The target is a DUF3846 domain-containing protein from Sanguibacter, and the sequence used here may be just one domain of it.

Target sequence: MTHSTQPDDSTQDTPADGRASGGARWTSLRVRLVADDSLIRAEVGPADLTYDEAHALVQAELDVLPGAEVLAEQWRDVAVGEAVYTPTSEGMALWALVEHDGNPVPAADVWLEEYAERIRATGMPVQVARVVETPEEL

Its binding site combines strands, neighboring loops and one face of a helix. The binder is a 65-residue minibinder that meets this surface with two helices.

Starting binder: RSRREEEEREIFEGSYKFLLPNLSLLEEKLEKYVETGEISEEDKFFIKIASILIDFMIKYIEKNQ

Predicted starting complex, target first:
């Protein structure tokens, strides 16, 4: 008997063989809103993380960011799908986690366009400039 | 000067540059609320962003008086 149990694609079972295909995959997203150009720039982190691993990477970044003690505390309890925000010398920055199916850059692009639409709905013009993978520079 | 103090000054200047062009938009949204009693989720989000910037700027000014 297969756990197929799976003749039906609508089944949402997690594969039993670990985090291979079908497991939740997450990346971190670091977004910079550059006020001078009304641009959104973003970088994705490492691709094949669990939610907890991606959350921990952002937590580690925020814990050492100067002046971001409140932000690091807010990140600890951030809800899935939400972001934390801080002023920066360029304008604003935010951090979020993005779930993807093995393609982190397209998933981040979708997230950013939805975010940009939310910003545009307030009346501020913004564009998404690019999404790039961050080498592990941090 | 400490690295932290220099970074805070730069963030103050960035907050000013971000906020200033959007002050008329903030006024518009608050005026709409005063006139109608209604506020959208997008307008609340914008006001929250503005409040984050203003709060940082006030704390910076107070710290550096």
């Amino acid at each position: 008997m297969t756990h197929s149990t799976q003749p039906d694609d609508s089944t949402q079972d997690t594969p039993a063989d670990g985090r291979a295909s079908g497991g939740a995959r997450w990346t971190s997203l670091r977004v910079r809103l550059v006020a001078d150009d009304s641009l959104i720039r973003a970088e994705v982190g490492p691709a094949d993380l669990t939610y907890d691993e991606a959350h921990a990477l952002v937590q580690a970044e925020l814990d050492v960011l100067p002046g971001a003690e409140v932000l690091a505390e807010q990140w600890r309890d951030v809800a899935v799908g939400e972001a934390v925000y801080t002023p920066t010398s360029e304008g604003m920055a935010l951090w979020a986690l993005v779930e993807h199916d093995g393609n982190p850059v397209p998933a981040a692009d979708v997230w950013l366009e939805e975010y940009a639409e939310r910003i545009r709905a307030t009346g501020m013009p913004v564009q998404v400039a690019r999404v790039v993978e961050t080498p592990e520079e941090l | 000067r400490s690295r932290r103090e220099e970074e805070e000054r730069e963030i103050f200047e960035g907050s000013y540059k971000f906020l200033l062009p959007n002050l008329s938009l903030l006024e518009e949204k608050l005026e709409k609320y005063v006139e109608t009693g209604e506020i959208s989720e997008e307008d609340k989000f914008f006001i929250k962003i503005a409040s984050i910037l203003i709060d940082f700027m006030i704390k910076y000014i107070e710290k550096n008086q």

All structures and outcomes described here are model predictions, and none is an experimental measurement. Each mutant is compared with the parent sequence, the best design up to that point. Changes are always made in the binder, and target residues are identified as such.

The first mutant combines L25I, F45Y and L53F. L25, in helix 1, rests on target G123. In helix 2, F45 lies against target Y85, Y115, R118 and I119, and L53 against target P87 and M92. Predicted binding is reduced, and the parent stays. The mutant has no reliable placement on the target. Altered branching, an added hydroxyl or extra bulk could each disturb nonpolar packing.

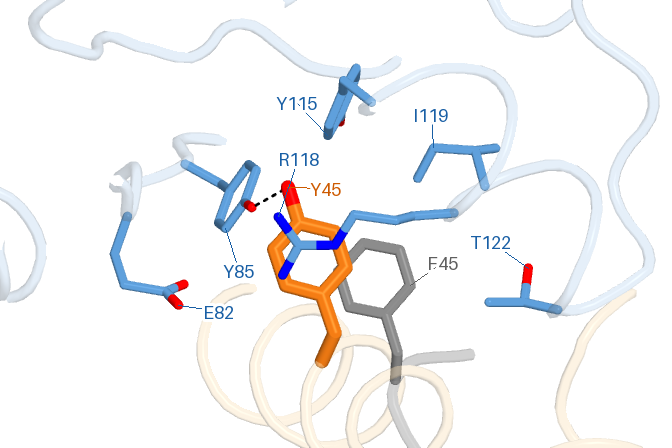
F45Y near target Y85, Y115, R118 and I119, with the old side chain in gray, the new one in orange and target residues in blue. In every panel, a dashed line is a polar contact in that particular model; the text follows the consensus of the predictions, so the two can differ.

F56L replaces a helix 2 ring that sits on target P87. This reduces predicted binding and is dropped. The binder's position becomes uncertain. Aromatic faces pack well against proline rings, and leucine may be a poor substitute here.

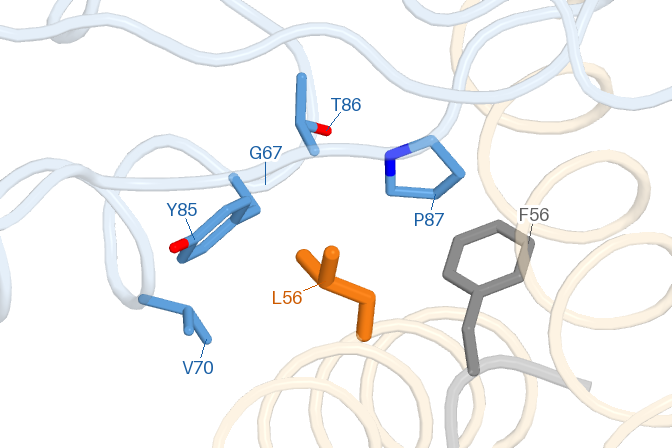
F56L beside target Y85, T86 and P87.

P21K changes a helix 1 proline that has no lasting contact with the target. Predicted binding is greatly improved, and this becomes the parent sequence. K21 hydrogen-bonds to the backbone of target A35, while binder R4 gains target P66 and binder L25 gains target M124. Lysine's reach into the polar loop may help, as may restoring the backbone NH that proline lacks.

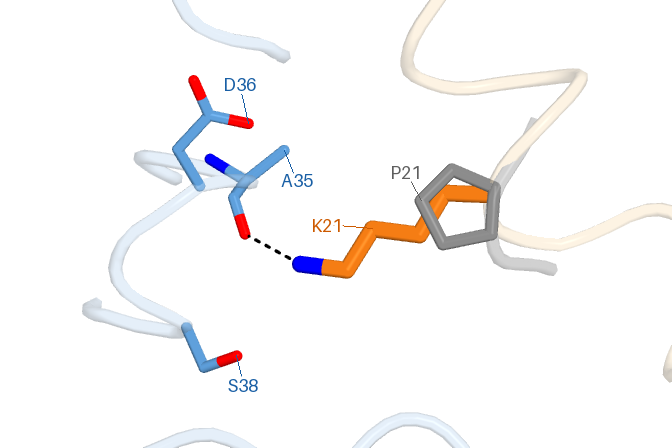
P21K beside target A35, D36 and S38.

I11T, E42D and K44E come together. I11, in helix 1, touches target P87 and T88. In helix 2, E42 touches target A121, and K44 has no steady partner. The result is improved predicted binding, so all three carry forward. T11 and D42 keep the same partners and E44 gains none, so the contacts leave the gain unexplained.

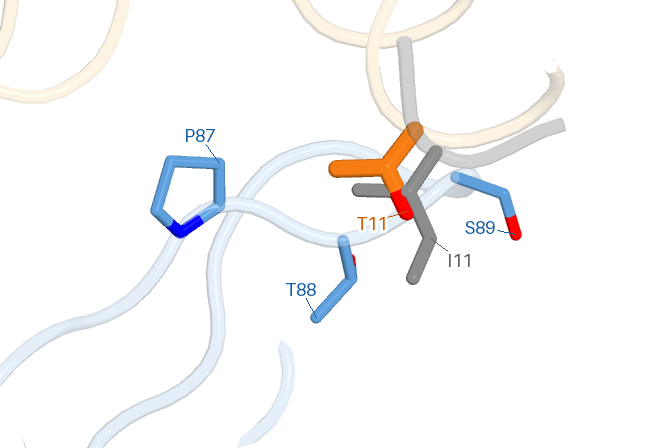
I11T near target P87, T88 and S89.

T11I and D42E restore the earlier residues against target P87, T88 and A121, while E44L changes a position without a target partner. Predicted binding is sharply reduced, and the parent is kept. Both restored residues keep their partners, but binder K48 loses target Y85. Trading a charge for a leucine with no target surface to cover may be costly, though that change is not isolated.

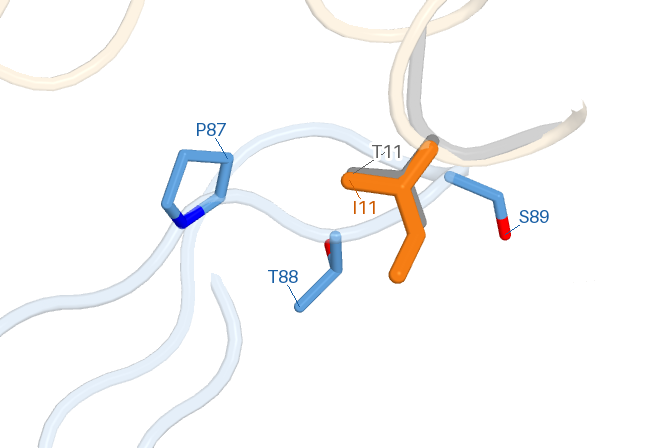
T11I beside target P87, T88 and S89.

D42E, F46L and F56Y all fall in helix 2, where D42 touches target A121, F46 spans target T122 and M124, and F56 covers target P87. With predicted binding reduced, the mutant is set aside. E42 and Y56 keep those partners, but L46 reaches only T122. The smaller side chain may leave the target's nonpolar methionine less well covered.

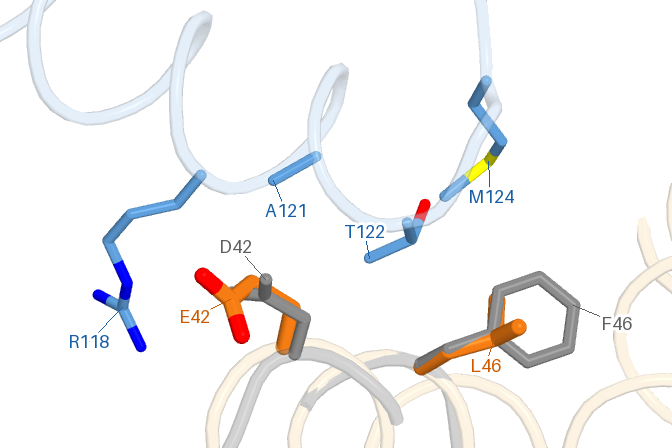
D42E and F46L near target A121, T122 and M124.

Next come K21I, D42F and F45I. In this parent, K21 hydrogen-bonds to target S38 and the A35 backbone, D42 touches target A121, and F45 contacts target Y115, R118, I119 and T122. Predicted binding is strongly reduced, and none is retained. I21 only leans on A35, F42 has no steady partner, and I45 touches target Y85 and R118. Lost hydrogen bonds and thinner coverage of the target helix probably outweigh a few new contacts elsewhere.

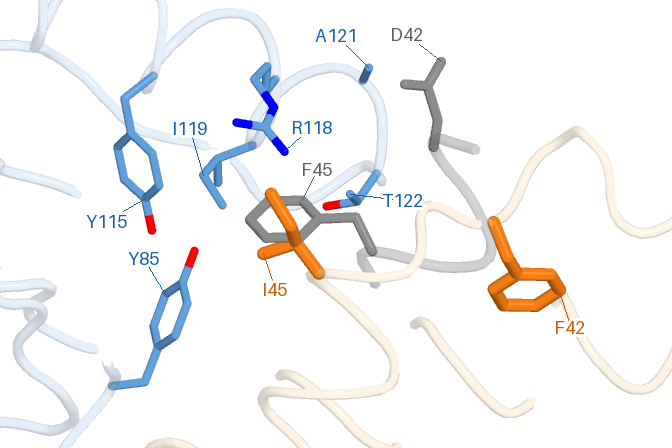
F45I and D42F near target Y85, R118, I119 and A121.

L25N, K48R and L53E change residues that lie against target G123 and M124, target Y85, and target P87 and M92, respectively. A large reduction in predicted binding leaves the parent in place. No dependable bound arrangement emerges. Asparagine and glutamate would be costly to bury against these largely nonpolar patches, which is a plausible cause.

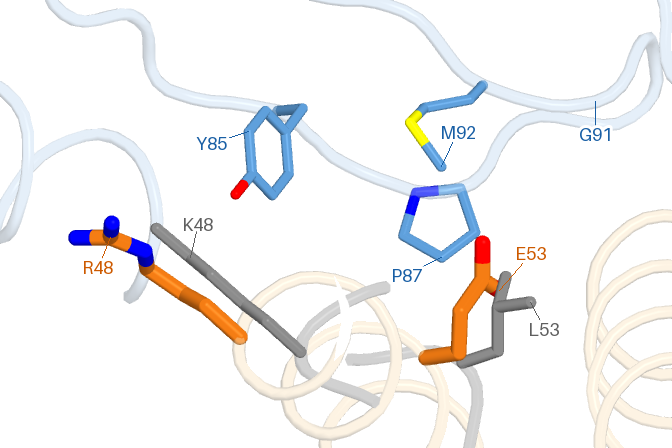
L53E and K48R near target Y85, P87 and M92.

R1M, F18L and D42E form the next mutant. R1 has no steady target contact, and D42 touches target A121. F18, in helix 1, nestles among target L33, A35, G91, M92 and M124. Predicted binding is reduced, so the parent stands. M1 finds no partner and E42 keeps A121, but L18 loses both methionines, suggesting that leucine underfills this pocket.

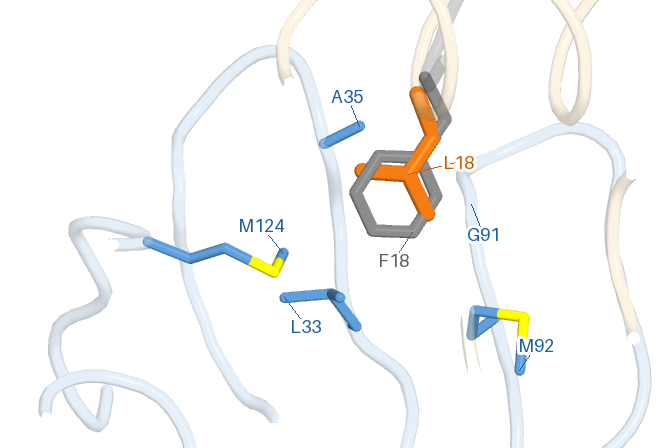
F18L among target L33, A35, G91, M92 and M124.

E7L and L20K change helix 1 residues that currently lack steady partners, and L53P replaces the leucine on target P87 and M92. Predicted binding is improved, and all three enter the parent sequence. L7 and binder E8 now touch target P66, binder K17 forms a salt bridge with target D36, and binder I49 reaches target Y85 as K48 leaves it. K20 has no partner, and P53 only grazes its neighbors. Proline usually strains a helix, so the new contacts may be compensating for it.

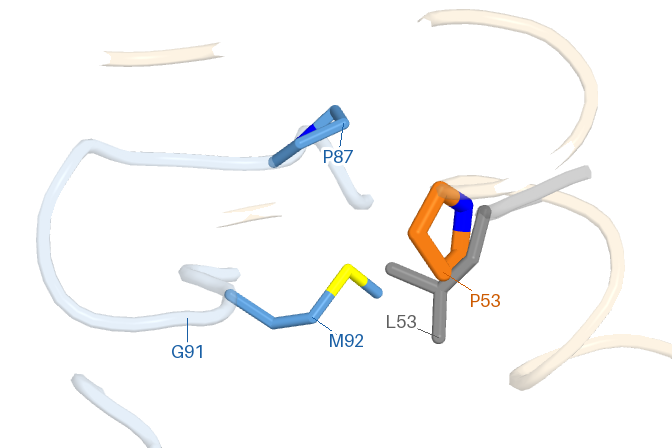
L53P beside target P87, G91 and M92.

G14E adds a side chain where helix 1 skims target T88, S89 and G91. It greatly reduces predicted binding and is discarded. E14 and binder E10 touch target S89, and binder T11 hydrogen-bonds to its backbone, but binder F18 loses target G91 and binder F56 loses target P66. Glycine probably allows a close approach that glutamate obstructs, and the nearby target E90 may repel the added charge.

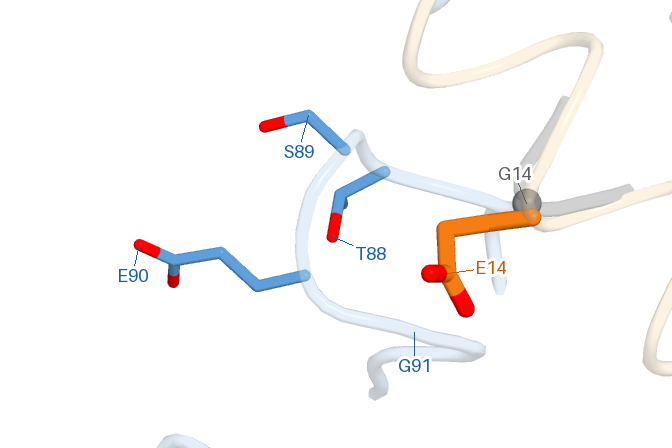
G14E facing target T88, S89, E90 and G91.

L7V shortens the side chain resting on target P66. Predicted binding is essentially unchanged, and the parent keeps L7. Valine still touches P66, so either nonpolar residue seems adequate at this edge.

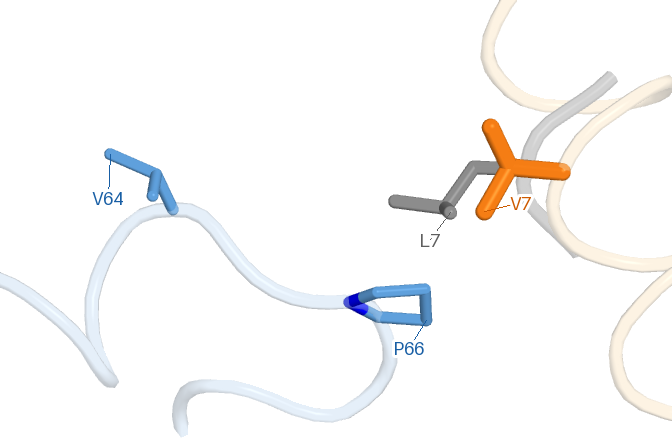
L7V near target V64 and P66.

I52A trims a helix 2 residue that contacts target Y85, P87 and M92. Here predicted binding is reduced, and I52 stays. Alanine hardly reaches those residues, binder F18 loses target M124, and binder K21 shifts its backbone bonding from target A35 and D36 to D37. A methyl group likely leaves too much of the nonpolar patch uncovered.

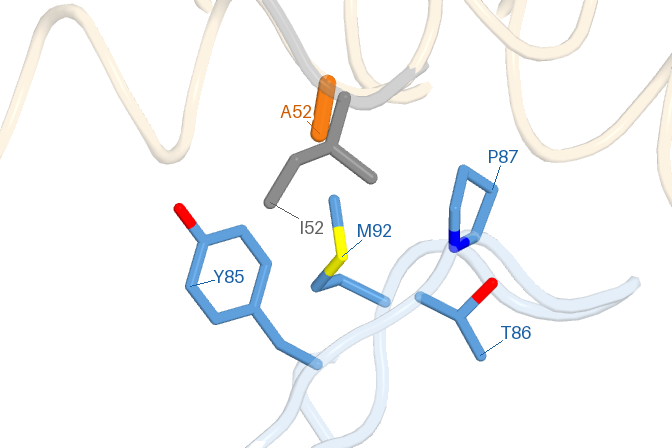
I52A beside target Y85, P87 and M92.

S15F, K21R and E41D are made together. S15 brushes target P87 and T88, K21 hydrogen-bonds to target S38 and the backbones of A35 and D36, and E41 has no steady partner. Predicted binding is much reduced, and the parent is retained. F15 contacts target T86, P87 and M92 and forms a backbone hydrogen bond with target G91. R21 keeps the bonds to A35 and S38, and D41 stays unengaged. Binder I52 loses P87, hinting that the new ring crowds existing packing.

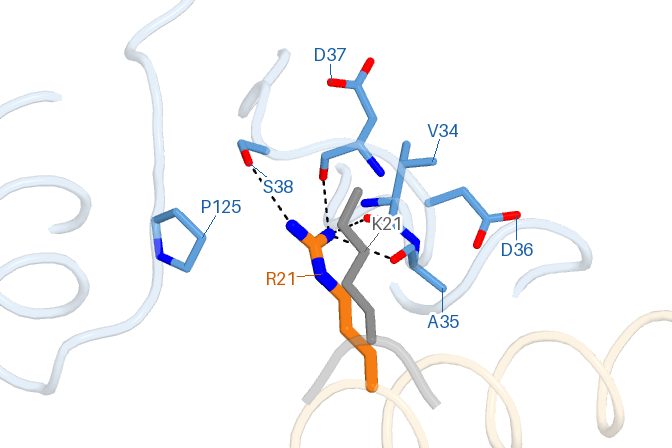
K21R beside target A35, D36, D37 and S38.

Another mutant carries E10N, F18I and F46R. E10 lightly touches target T88 and S89, F18 fills the pocket lined by target L33, M92 and M124, and F46 covers target T122 and M124. Predicted binding is heavily reduced, and the mutant is dropped. Its docking is too uncertain to assign contacts. Removing both rings around M124, with a charge replacing one, is a likely cause.

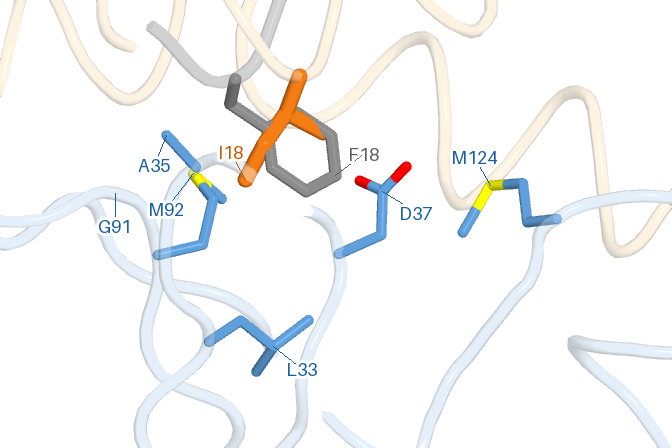
F18I among target L33, A35, M92 and M124.

K48D, A50M and E62I alter helix 2 positions that have no steady target contact in this parent. Predicted binding is improved, making this the parent sequence. The new residues have no steady partners either. Binder I49 gains target M92, binder K21 moves its backbone bonding from target A35 and D36 to D37, and the salt bridge from binder K17 disappears. The benefit may be indirect, through how the helices sit, but the contacts do not establish this.

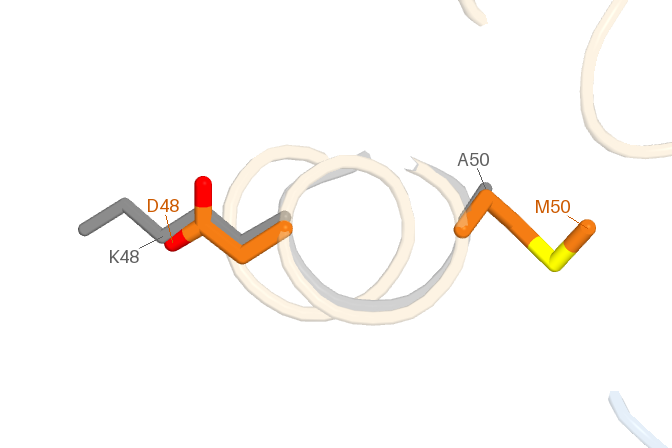
K48D and A50M, with no target residue close enough to be drawn.

F18Y, N22F and F46V surround target M124. F18 touches it from the pocket beside target L33, N22 just brushes it, and F46 spans it and target T122. Predicted binding is reduced by a wide margin, so the parent holds. F22 now contacts M124, but Y18 loses both L33 and M124, and V46 keeps only T122. The added ring apparently cannot offset a hydroxyl in a nonpolar pocket and a smaller residue at 46.

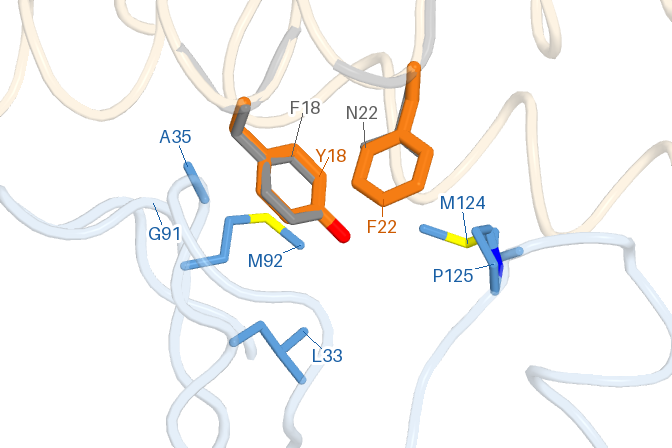
F18Y and N22F near target L33, M92 and M124.

T11I, K21P and D42E each restore a starting residue. T11 touches target P87 and T88, K21 touches target A35 and bonds to the D37 backbone, and D42 touches target A121. Predicted binding is about unchanged, and the parent is kept. P21 has no steady contact, E42 keeps A121, and I11 adds target P66. Binder K17 regains target D36, and binder M50 reaches target M124. These gains may offset the lost lysine, whose value seems to depend on the surrounding sequence.

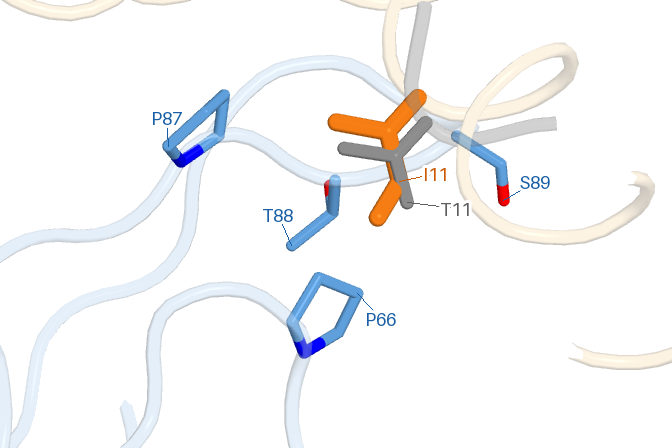
T11I near target P66, P87, T88 and S89.

R4K, I52V and F56G change an arginine with no steady partner, the isoleucine on target Y85, P87 and M92, and the ring on target P66 and P87. The combination reduces predicted binding and is not adopted. K4 remains unengaged, and V52 keeps its partners and adds target T86, but G56 loses P66 and scarcely touches P87. Uncovering the two prolines is the likeliest cost.

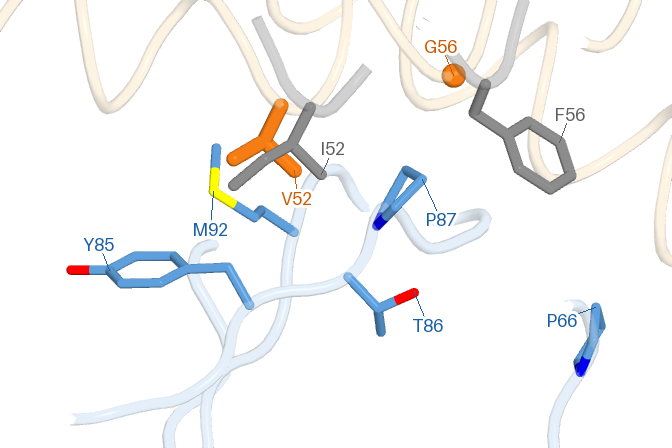
I52V and F56G near target P66, Y85, P87 and M92.

The best design is the parent established by K48D, A50M and E62I, which also carries P21K, I11T, E42D, K44E, E7L, L20K and L53P. Its predicted binding is greatly improved over the start, and its interface is modelled with confidence.

Final binder: RSRREELERETFEGSYKFLKKNLSLLEEKLEKYVETGEISEDDEFFIDIMSIPIDFMIKYIIKNQ

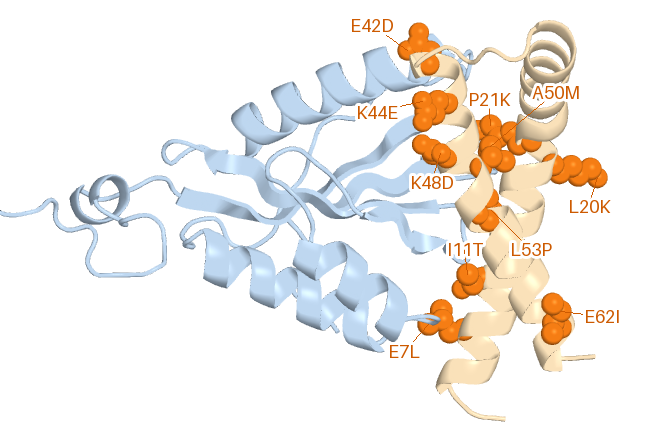
The final complex, with the target in pale blue, the binder in pale orange and side chains that differ from the start as orange spheres.

The predictions favor a binder that covers this target's nonpolar surface with phenylalanines: F18 among target L33, A35, G91, M92 and M124, F45 on target R118, I119 and T122, F46 on target T122 and M124, and F56 on target P66 and P87. Every mutant replacing one of them has reduced predicted binding, though only F56 is changed alone. Aliphatic side chains complete the cover, with L25 on target G123 and M124, I49 on target Y85 and M92, and I52, where alanine appears too small, on those two and P87.

At the edges, the predictions favor leucine or valine at 7 against target P66, and lysine at 21 toward the target's A35 to S38 loop, although one later combination does as well with proline. The best design also keeps T11 on target P87 and T88, D42 on target A121, and a hydrogen bond from K29 to the target T122 backbone. Position 14 does far better as glycine than as glutamate. Grouped changes also argue, less firmly, against a bulky residue at 15 and against polar or charged side chains at 25, 46 and 53. Extra contacts offer little predicted benefit when they displace the central packing.